# Mutating a minibinder against Campylobacterales CutA

The surface this binder covers is formed by two target helices and the loops beside them, with a nonpolar patch bordered by several lysines. The target is the divalent-cation tolerance protein CutA from Campylobacterales, and the binder is an 88-residue miniprotein that meets it with two helices of its own.

Target sequence: MNYCIIQTTYDKKKIASKVATMLLAKKLAACIQLNKIKSFYTYENKLHKDSEYILSIKTKKSKYDEIQSFIKATHPYNLPEIICIDITNASEEYLQWIEENVE

Starting binder: GEEEEEEEEEIKREAREILYFIRALIEDDAEESRREIRVLIKKLAKLAVRAARVNPELAREIKRIWKRLLRALNNGDFGGIDFEEYLQ

Computed backbone of the complex, before any changes:
Amino acid sequence: MNYCIIQTTYDKKKIASKVATMLLAKKLAACIQLNKIKSFYTYENKLHKDSEYILSIKTKKSKYDEIQSFIKATHPYNLPEIICIDITNASEEYLQWIEENVE
Amino acid sequence: GEEEEEEEEEIKREAREILYFIRALIEDDAEESRREIRVLIKKLAKLAVRAARVNPELAREIKRIWKRLLRALNNGDFGGIDFEEYLQ
């Protein structure tokens, strides 16, 4: 399929919100969901538990490189999470809506 | 050659993205976003170093604006920075 969800995370809601609005203004995504999450990971032999904000960016796979470039350039983390998840199935009406709202 | 021209255009694009994002943070609330703005200024500094290998004039331009931004951040006064004319 030609559609995906791109995910990235931020430590501040305000920054995540700004990124979401800028991506939508650039017509790089059709819909972006923002959620507060808890992140558990090990770093330097210590368990970390952080509150973060995840963006789920609904878009076309053809936009991945441009979205990744924007996020990497503007991200406050040294190694930001930026992953692409293929949409294997969705209603045709929803996919058409994504197509119409991404340029 | 073409590889250097592609790298130069990528650097210009990255610089514009960073600068517009800095502008957006300043317009909203520069004091609340000081940490993020400082990180972004450091990214511009690294980008200037990268630019020096392919276009020294571009490198000087990026350096000029990131130094201007750093002074503004330190002084708390972003007035007089014309982001749009710099990157036109």

All structures and outcomes here come from computation, so treat them as plausible predictions that no experiment has checked. Each design is made from the running best and compared with it, beginning with the starting binder.

## Design 1: S33H

S33H leaves computed binding about where it was. Ser33, on the binder's second helix, only grazes target Ile15, while the larger histidine rests against target Lys14. Binder Leu25 also settles against Ile15, but these additions bring no clear benefit.

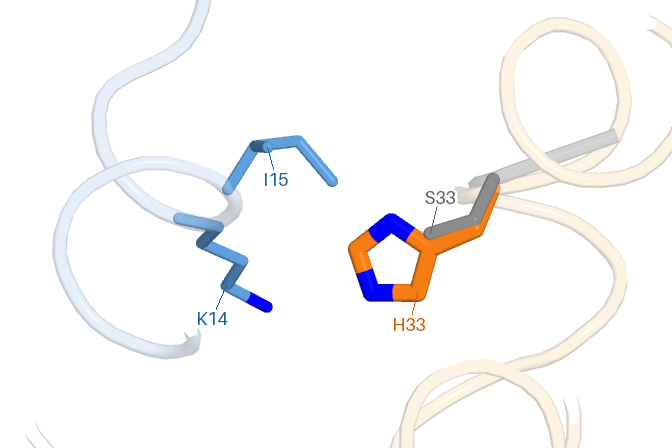
S33H near target Lys14 and Ile15, with the old side chain in gray, the new one in orange and target residues in blue. Throughout, dashed lines are the polar contacts of just the one model drawn; only those that persist from model to model count as bonds in the text.

## Design 2: E36Q

With E36Q, computed binding holds steady. Glu36, in the second helix, forms a salt bridge with target Lys12 but also sits near the negative Asp11. Glutamine keeps the contacts with target Ile15 and Pro76 and hydrogen-bonds to the Thr74 backbone. Removing an attraction and a repulsion together may be an even trade.

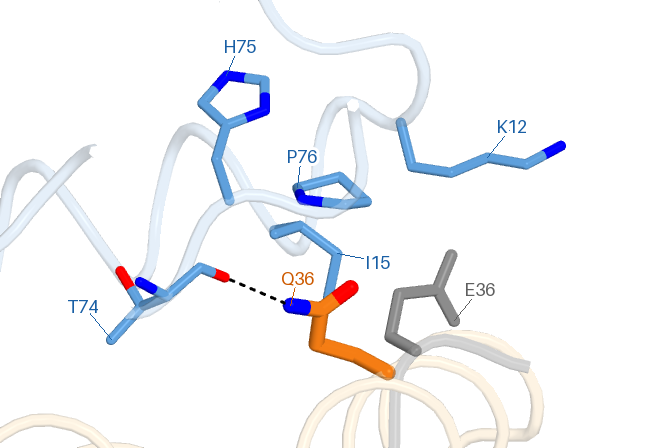
E36Q among target Lys12, Ile15, Thr74, His75 and Pro76.

## Design 3: R13Y/D28E

R13Y/D28E makes no real difference to computed binding. On the binder's first helix, Tyr13 leans on target Ser69, where arginine made a hydrogen bond. Glu28 pairs with target Lys18 instead of Lys14, so an acid still meets a lysine.

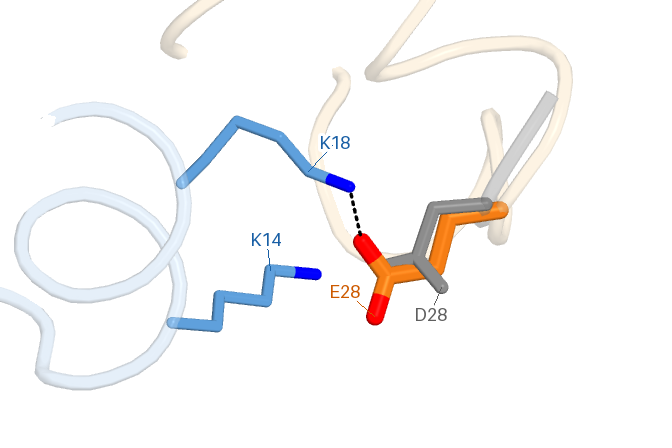
D28E beside target Lys14 and Lys18.

## Design 4: F21L

Computed binding is essentially unchanged by F21L. Phe21, in the first helix, lies against target Lys18, Val19, Met22 and Thr74. Leucine exchanges Lys18 for Ile15 and keeps the rest, which suggests that this nonpolar patch does not require an aromatic ring.

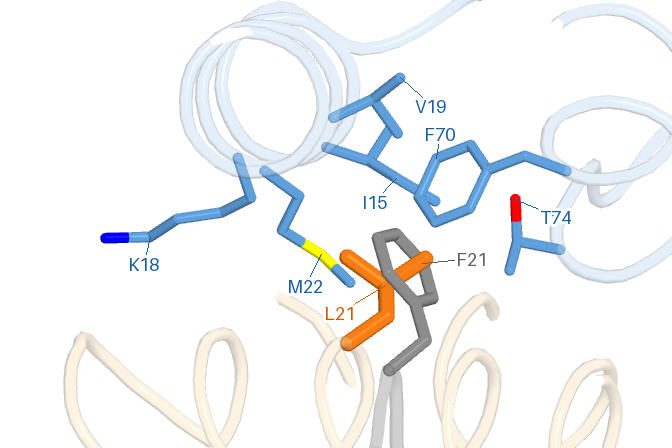
F21L with target Ile15, Lys18, Val19, Met22, Phe70 and Thr74.

## Design 5: D28F

D28F sends computed binding down. Phenylalanine lies along target Lys14 and Lys18 but cannot replace the aspartate's salt bridge to Lys14. Since glutamate was tolerated in design 3, these lysines seem to prefer an acid to a hydrophobic ring.

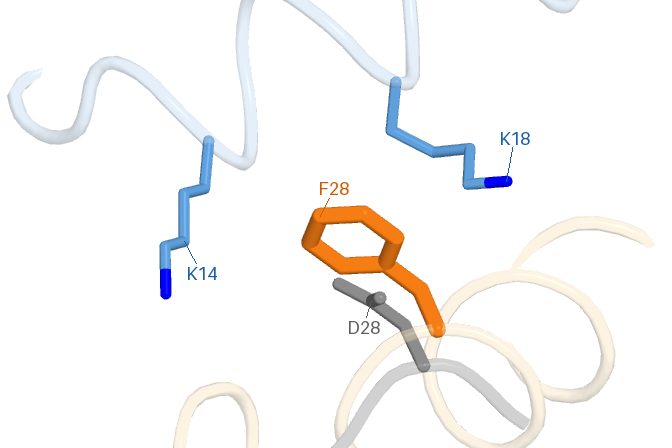
D28F next to target Lys14 and Lys18.

## Design 6: E32T

After E32T, computed binding stays level. Glu32, in the second helix, has a salt bridge to target Lys14 and a backbone hydrogen bond with Lys12. Threonine makes only a hydrogen bond to Lys14, so a small polar group appears sufficient here.

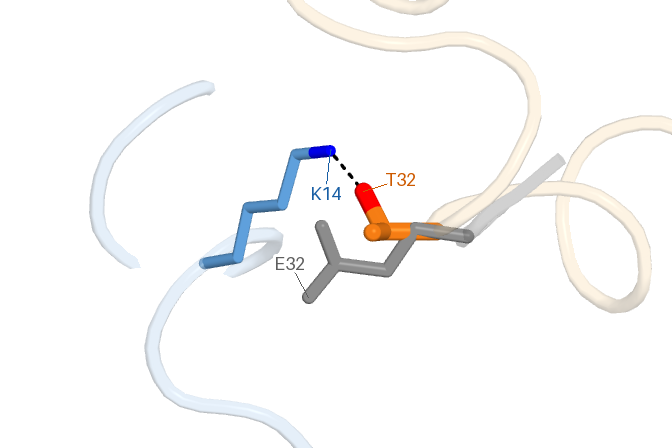
E32T beside target Lys14.

## Design 7: K43W

Computed binding goes down with K43W. Lys43, further along the second helix, touches target Ala73 and hydrogen-bonds to the backbone of Lys72 and His75, where a target helix ends. Such helix ends expose carbonyl oxygens that suit a positive amine. Tryptophan keeps the His75 bond and reaches target Asn78, but losing the charge and the Lys72 bond probably costs more.

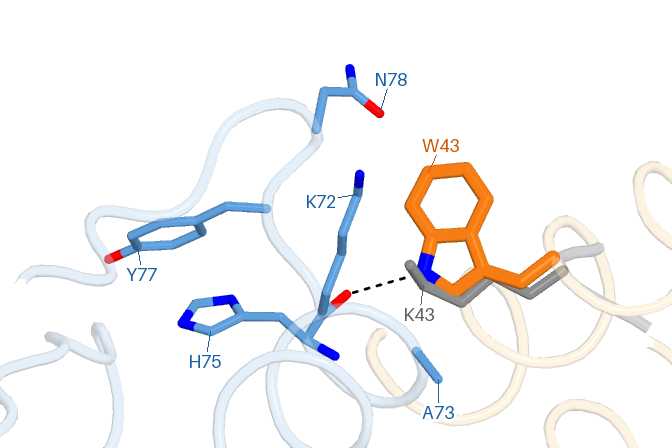
K43W near target Lys72, Ala73, His75, Tyr77 and Asn78.

## Design 8: E17N/E32D

The pair E17N/E32D has little effect on computed binding. Asn17, in the first helix, touches target Phe70 as glutamate did, and Asp32 preserves the salt bridge to target Lys14. Hydrogen bonds from binder Arg13 to Ser69 and from position 32 to Lys12 disappear without an evident penalty.

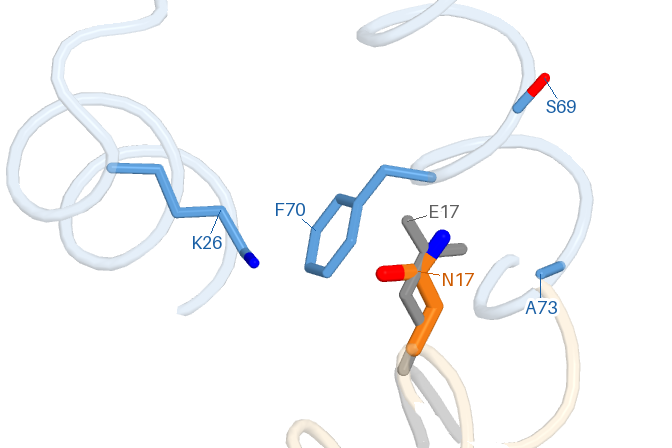
E17N with target Lys26, Ser69, Phe70 and Ala73.

## Design 9: E10D

E10D does not shift computed binding appreciably. Glu10, early in the first helix, just brushes target Ser69, and the shorter aspartate has no lasting contact. There seems to be little to lose at this edge.

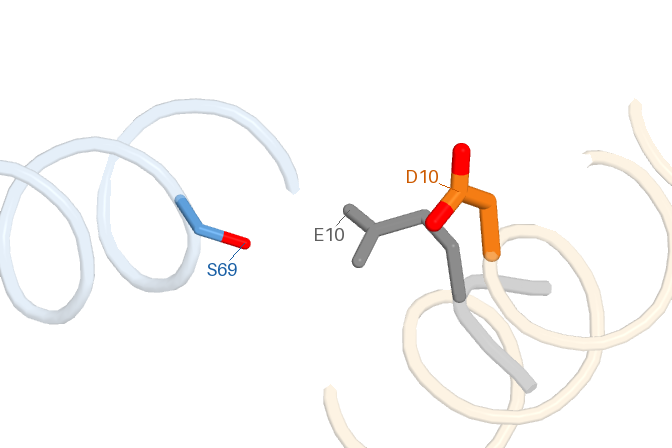
E10D near target Ser69.

## Design 10: E17Y

With E17Y, computed binding goes up. Glutamate touched only target Phe70, whereas tyrosine spreads across Ser69, Phe70 and Ala73, and binder Phe21 gains contact with Ile15. A broad ring likely covers this largely nonpolar helix face better than glutamate or asparagine can. The hydrogen bonds from binder Arg13 and Glu32 are lost, yet this becomes the running best.

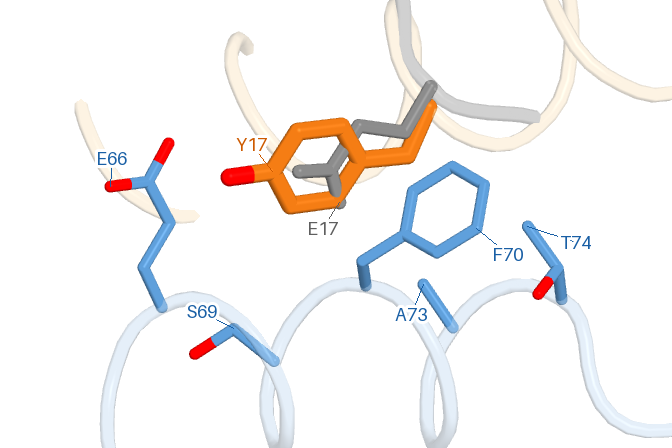
E17Y against target Glu66, Ser69, Phe70, Ala73 and Thr74.

## Design 11: K43M

K43M brings computed binding down sharply. Methionine is about as long as lysine and touches target Thr74 and His75, but it cannot donate hydrogen bonds to the Lys72 and His75 backbone. Binder Ile18 also loses its contact with Ala73. Taken with the tryptophan result, this points to the amine as lysine's important feature.

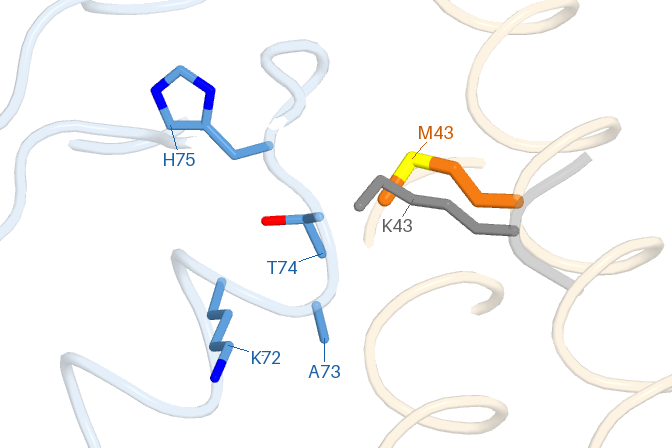
K43M near target Lys72, Ala73, Thr74 and His75.

## Design 12: D28N/K43M

Computed binding falls a long way with D28N/K43M. The pair removes the acid that meets target Lys18 in the running best, along with the amine at position 43. The model cannot place this binder reliably, so its new contacts are unknown. K43M alone already causes a large drop, leaving the role of D28N unclear.

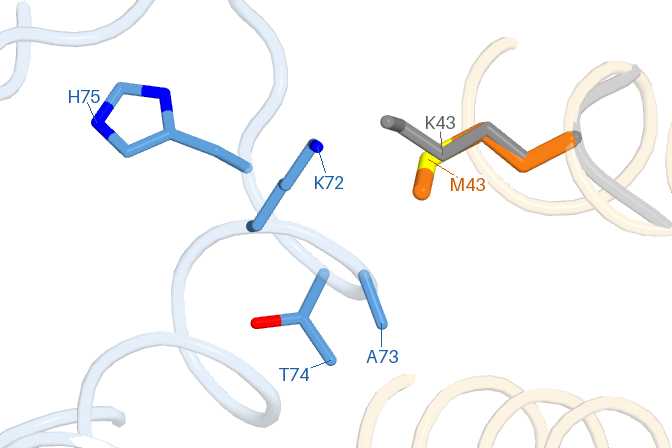
K43M with target Lys72, Ala73, Thr74 and His75, the variant laid onto the earlier design's pose.

## Design 13: L25I/V39I

L25I/V39I moves computed binding up. In the first helix, Leu25 only skims target Ile15 and Lys18, while isoleucine sits properly against Ile15. In the second, Ile39 keeps valine's contact with target Pro76 using a slightly larger side chain. Binder Glu32 also regains its backbone hydrogen bond with Lys12. A snugger nonpolar fit is a plausible cause, though neither mutation can be credited alone. Both join E17Y in the running best.

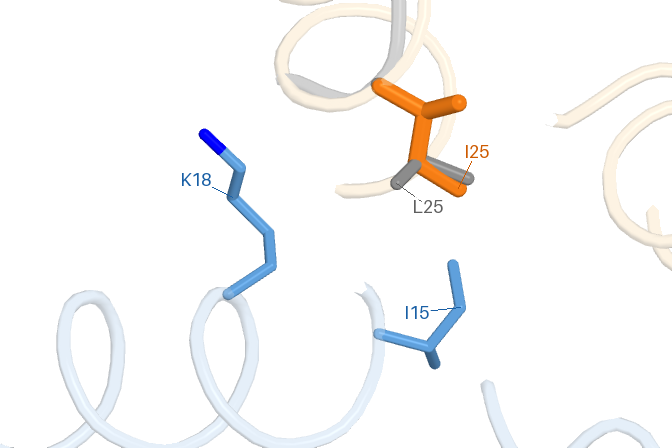
L25I beside target Ile15 and Lys18.

## Design 14: E36K

Under E36K, computed binding goes down. Lysine gives up the salt bridge to target Lys12, forms one with Asp11 and touches Pro76 and Tyr77. The binder shifts, however: its Tyr17 leaves target Ser69 and Ala73, its Ile18 leaves Ala73, and its Arg13 approaches the like-charged Lys26. The new ion pair apparently comes at the expense of the fit elsewhere.

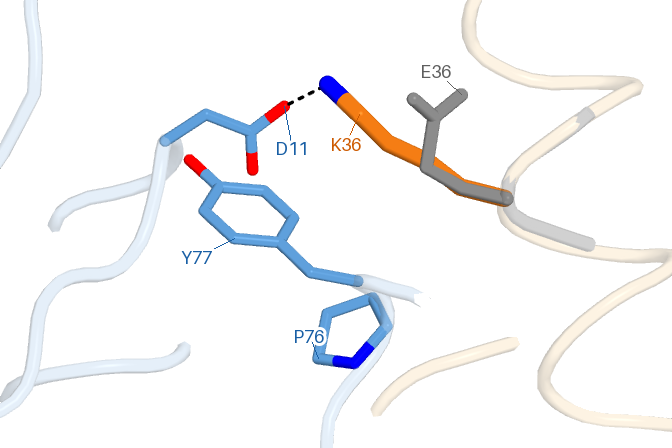
E36K with target Asp11, Pro76 and Tyr77, the old binder laid onto the new pose.

## Design 15: E36R

E36R also takes computed binding down. Arginine pairs with target Asp11 and touches Pro76 and Tyr77, and the binder shifts with the same losses at Tyr17 and Ile18. Neutral glutamine was tolerated earlier, so the trouble is probably the long positive side chain more than the missing acid.

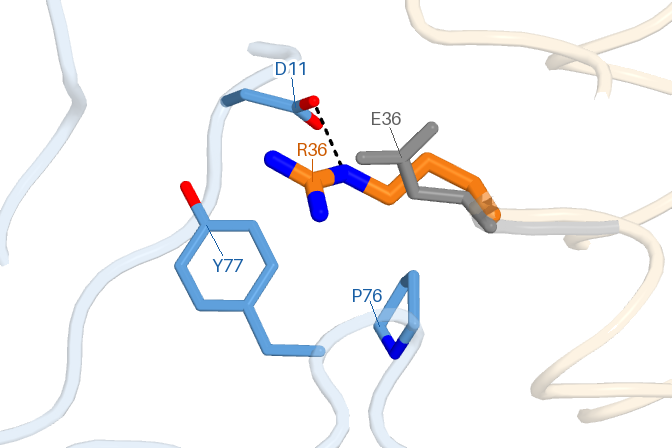
E36R with target Asp11, Pro76 and Tyr77, the old binder laid onto the new pose.

## Design 16: S33H

On the current running best, S33H makes computed binding go up. Where serine hardly reached target Ile15, histidine contacts both Lys14 and Ile15 and hydrogen-bonds to Lys12. Binder Glu32 adds a salt bridge to Lys12, although Ile25 loses its Ile15 contact and Glu36 lies less closely against Lys12.

In design 1 this mutation made no bond to Lys12, so the intervening changes may have positioned the histidine better. It is carried forward in the running best.

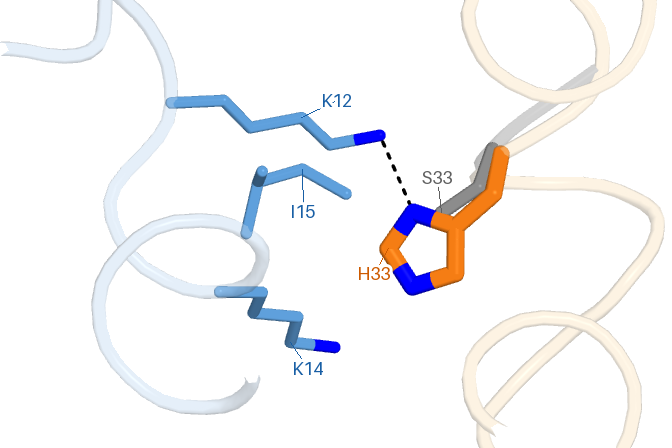
S33H among target Lys12, Lys14 and Ile15.

## Design 17: Y17N/I39V

Computed binding goes down with Y17N/I39V. Asn17 retains target Phe70 but loses Ser69 and Ala73, while Val39 still touches Pro76. The lost coverage fits the lesson of design 10, but the smaller residue at 39 may contribute too.

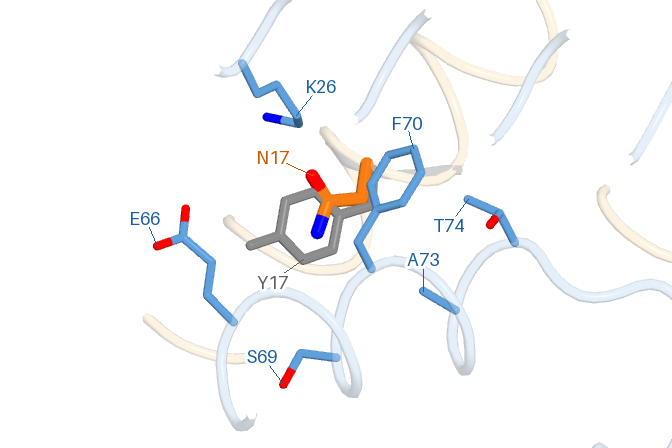
Y17N with target Lys26, Glu66, Ser69, Phe70, Ala73 and Thr74.

## Design 18: I18T/A24V

I18T/A24V, both in the first helix, pushes computed binding down. Thr18 replaces a nonpolar contact with target Ala73 by a hydrogen bond to its backbone. Val24 touches target Lys18 and Met22 just as alanine did, and binder Asp28 gains a salt bridge to Lys18. These contacts do not clearly explain the drop, which could reflect lost hydrophobic burial at 18 or crowding at 24.

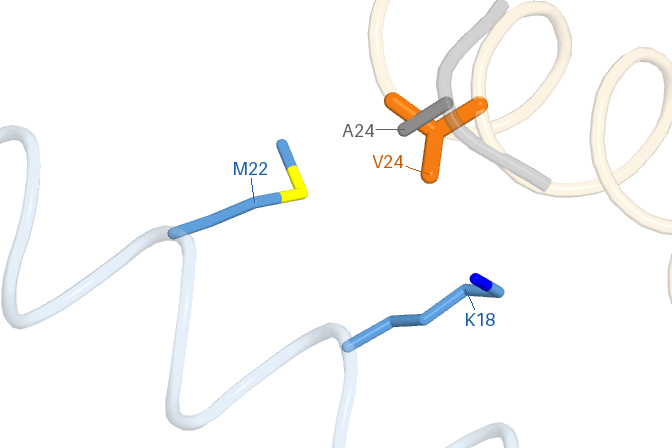
A24V beside target Lys18 and Met22.

## Design 19: Y86L

Y86L leaves computed binding much the same. Position 86 lies in a binder loop, where neither side chain has a stable contact with the target. Binder His33 gains a little contact with target Lys12, but the running best is unchanged.

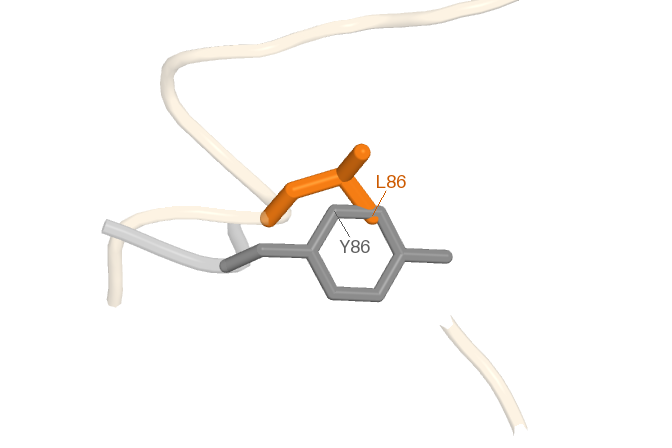
Y86L, with no target residue close enough to be drawn.

## The resulting binder

The best overall is design 16, which carries E17Y/L25I/S33H/V39I. Its computed binding is far above that of the starting binder, and its interface is predicted with confidence.

Final binder: GEEEEEEEEEIKREARYILYFIRAIIEDDAEEHRREIRILIKKLAKLAVRAARVNPELAREIKRIWKRLLRALNNGDFGGIDFEEYLQ

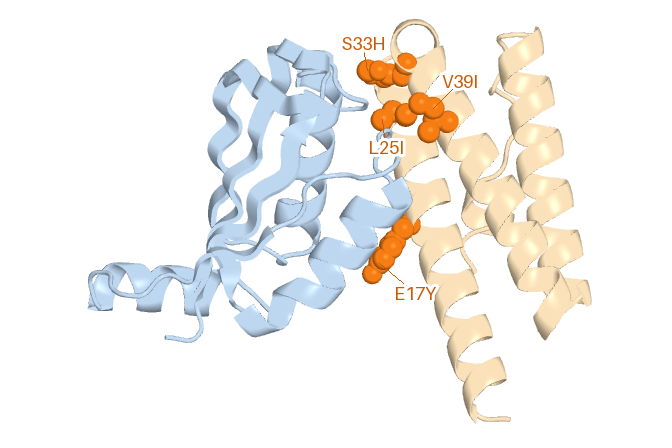
The final complex, with the target in pale blue, the binder in pale orange and side chains that differ from the start as orange spheres.

## What this target wants from a binder

The predictions favor nonpolar coverage of the target's two helices. That means a broad ring such as tyrosine at binder position 17, across target Ser69, Phe70 and Ala73, and phenylalanine or leucine at 21, against Ile15, Val19, Met22 and Thr74. Binder Ile18, Tyr20, Ala24 and Leu40 complete this surface, and isoleucines at 25 and 39 are favored as a pair.

Around the edge, the predictions favor polar partners. Binder Lys43 appears especially important for bonding to the target backbone from Lys72 to His75. His33 helps when it can reach target Lys12, and binder Arg35 pairs with Asp11. Position 32 accepts an acid or threonine, 36 accepts glutamate or glutamine, and 28 is safest as an acid.

The changes predicted to weaken binding are hydrophobic replacements for Lys43, a positive residue at 36, phenylalanine at 28, and the pairs Y17N/I39V and I18T/A24V. An added salt bridge is no guarantee of a gain, particularly if the binder shifts away from its nonpolar contacts to make it.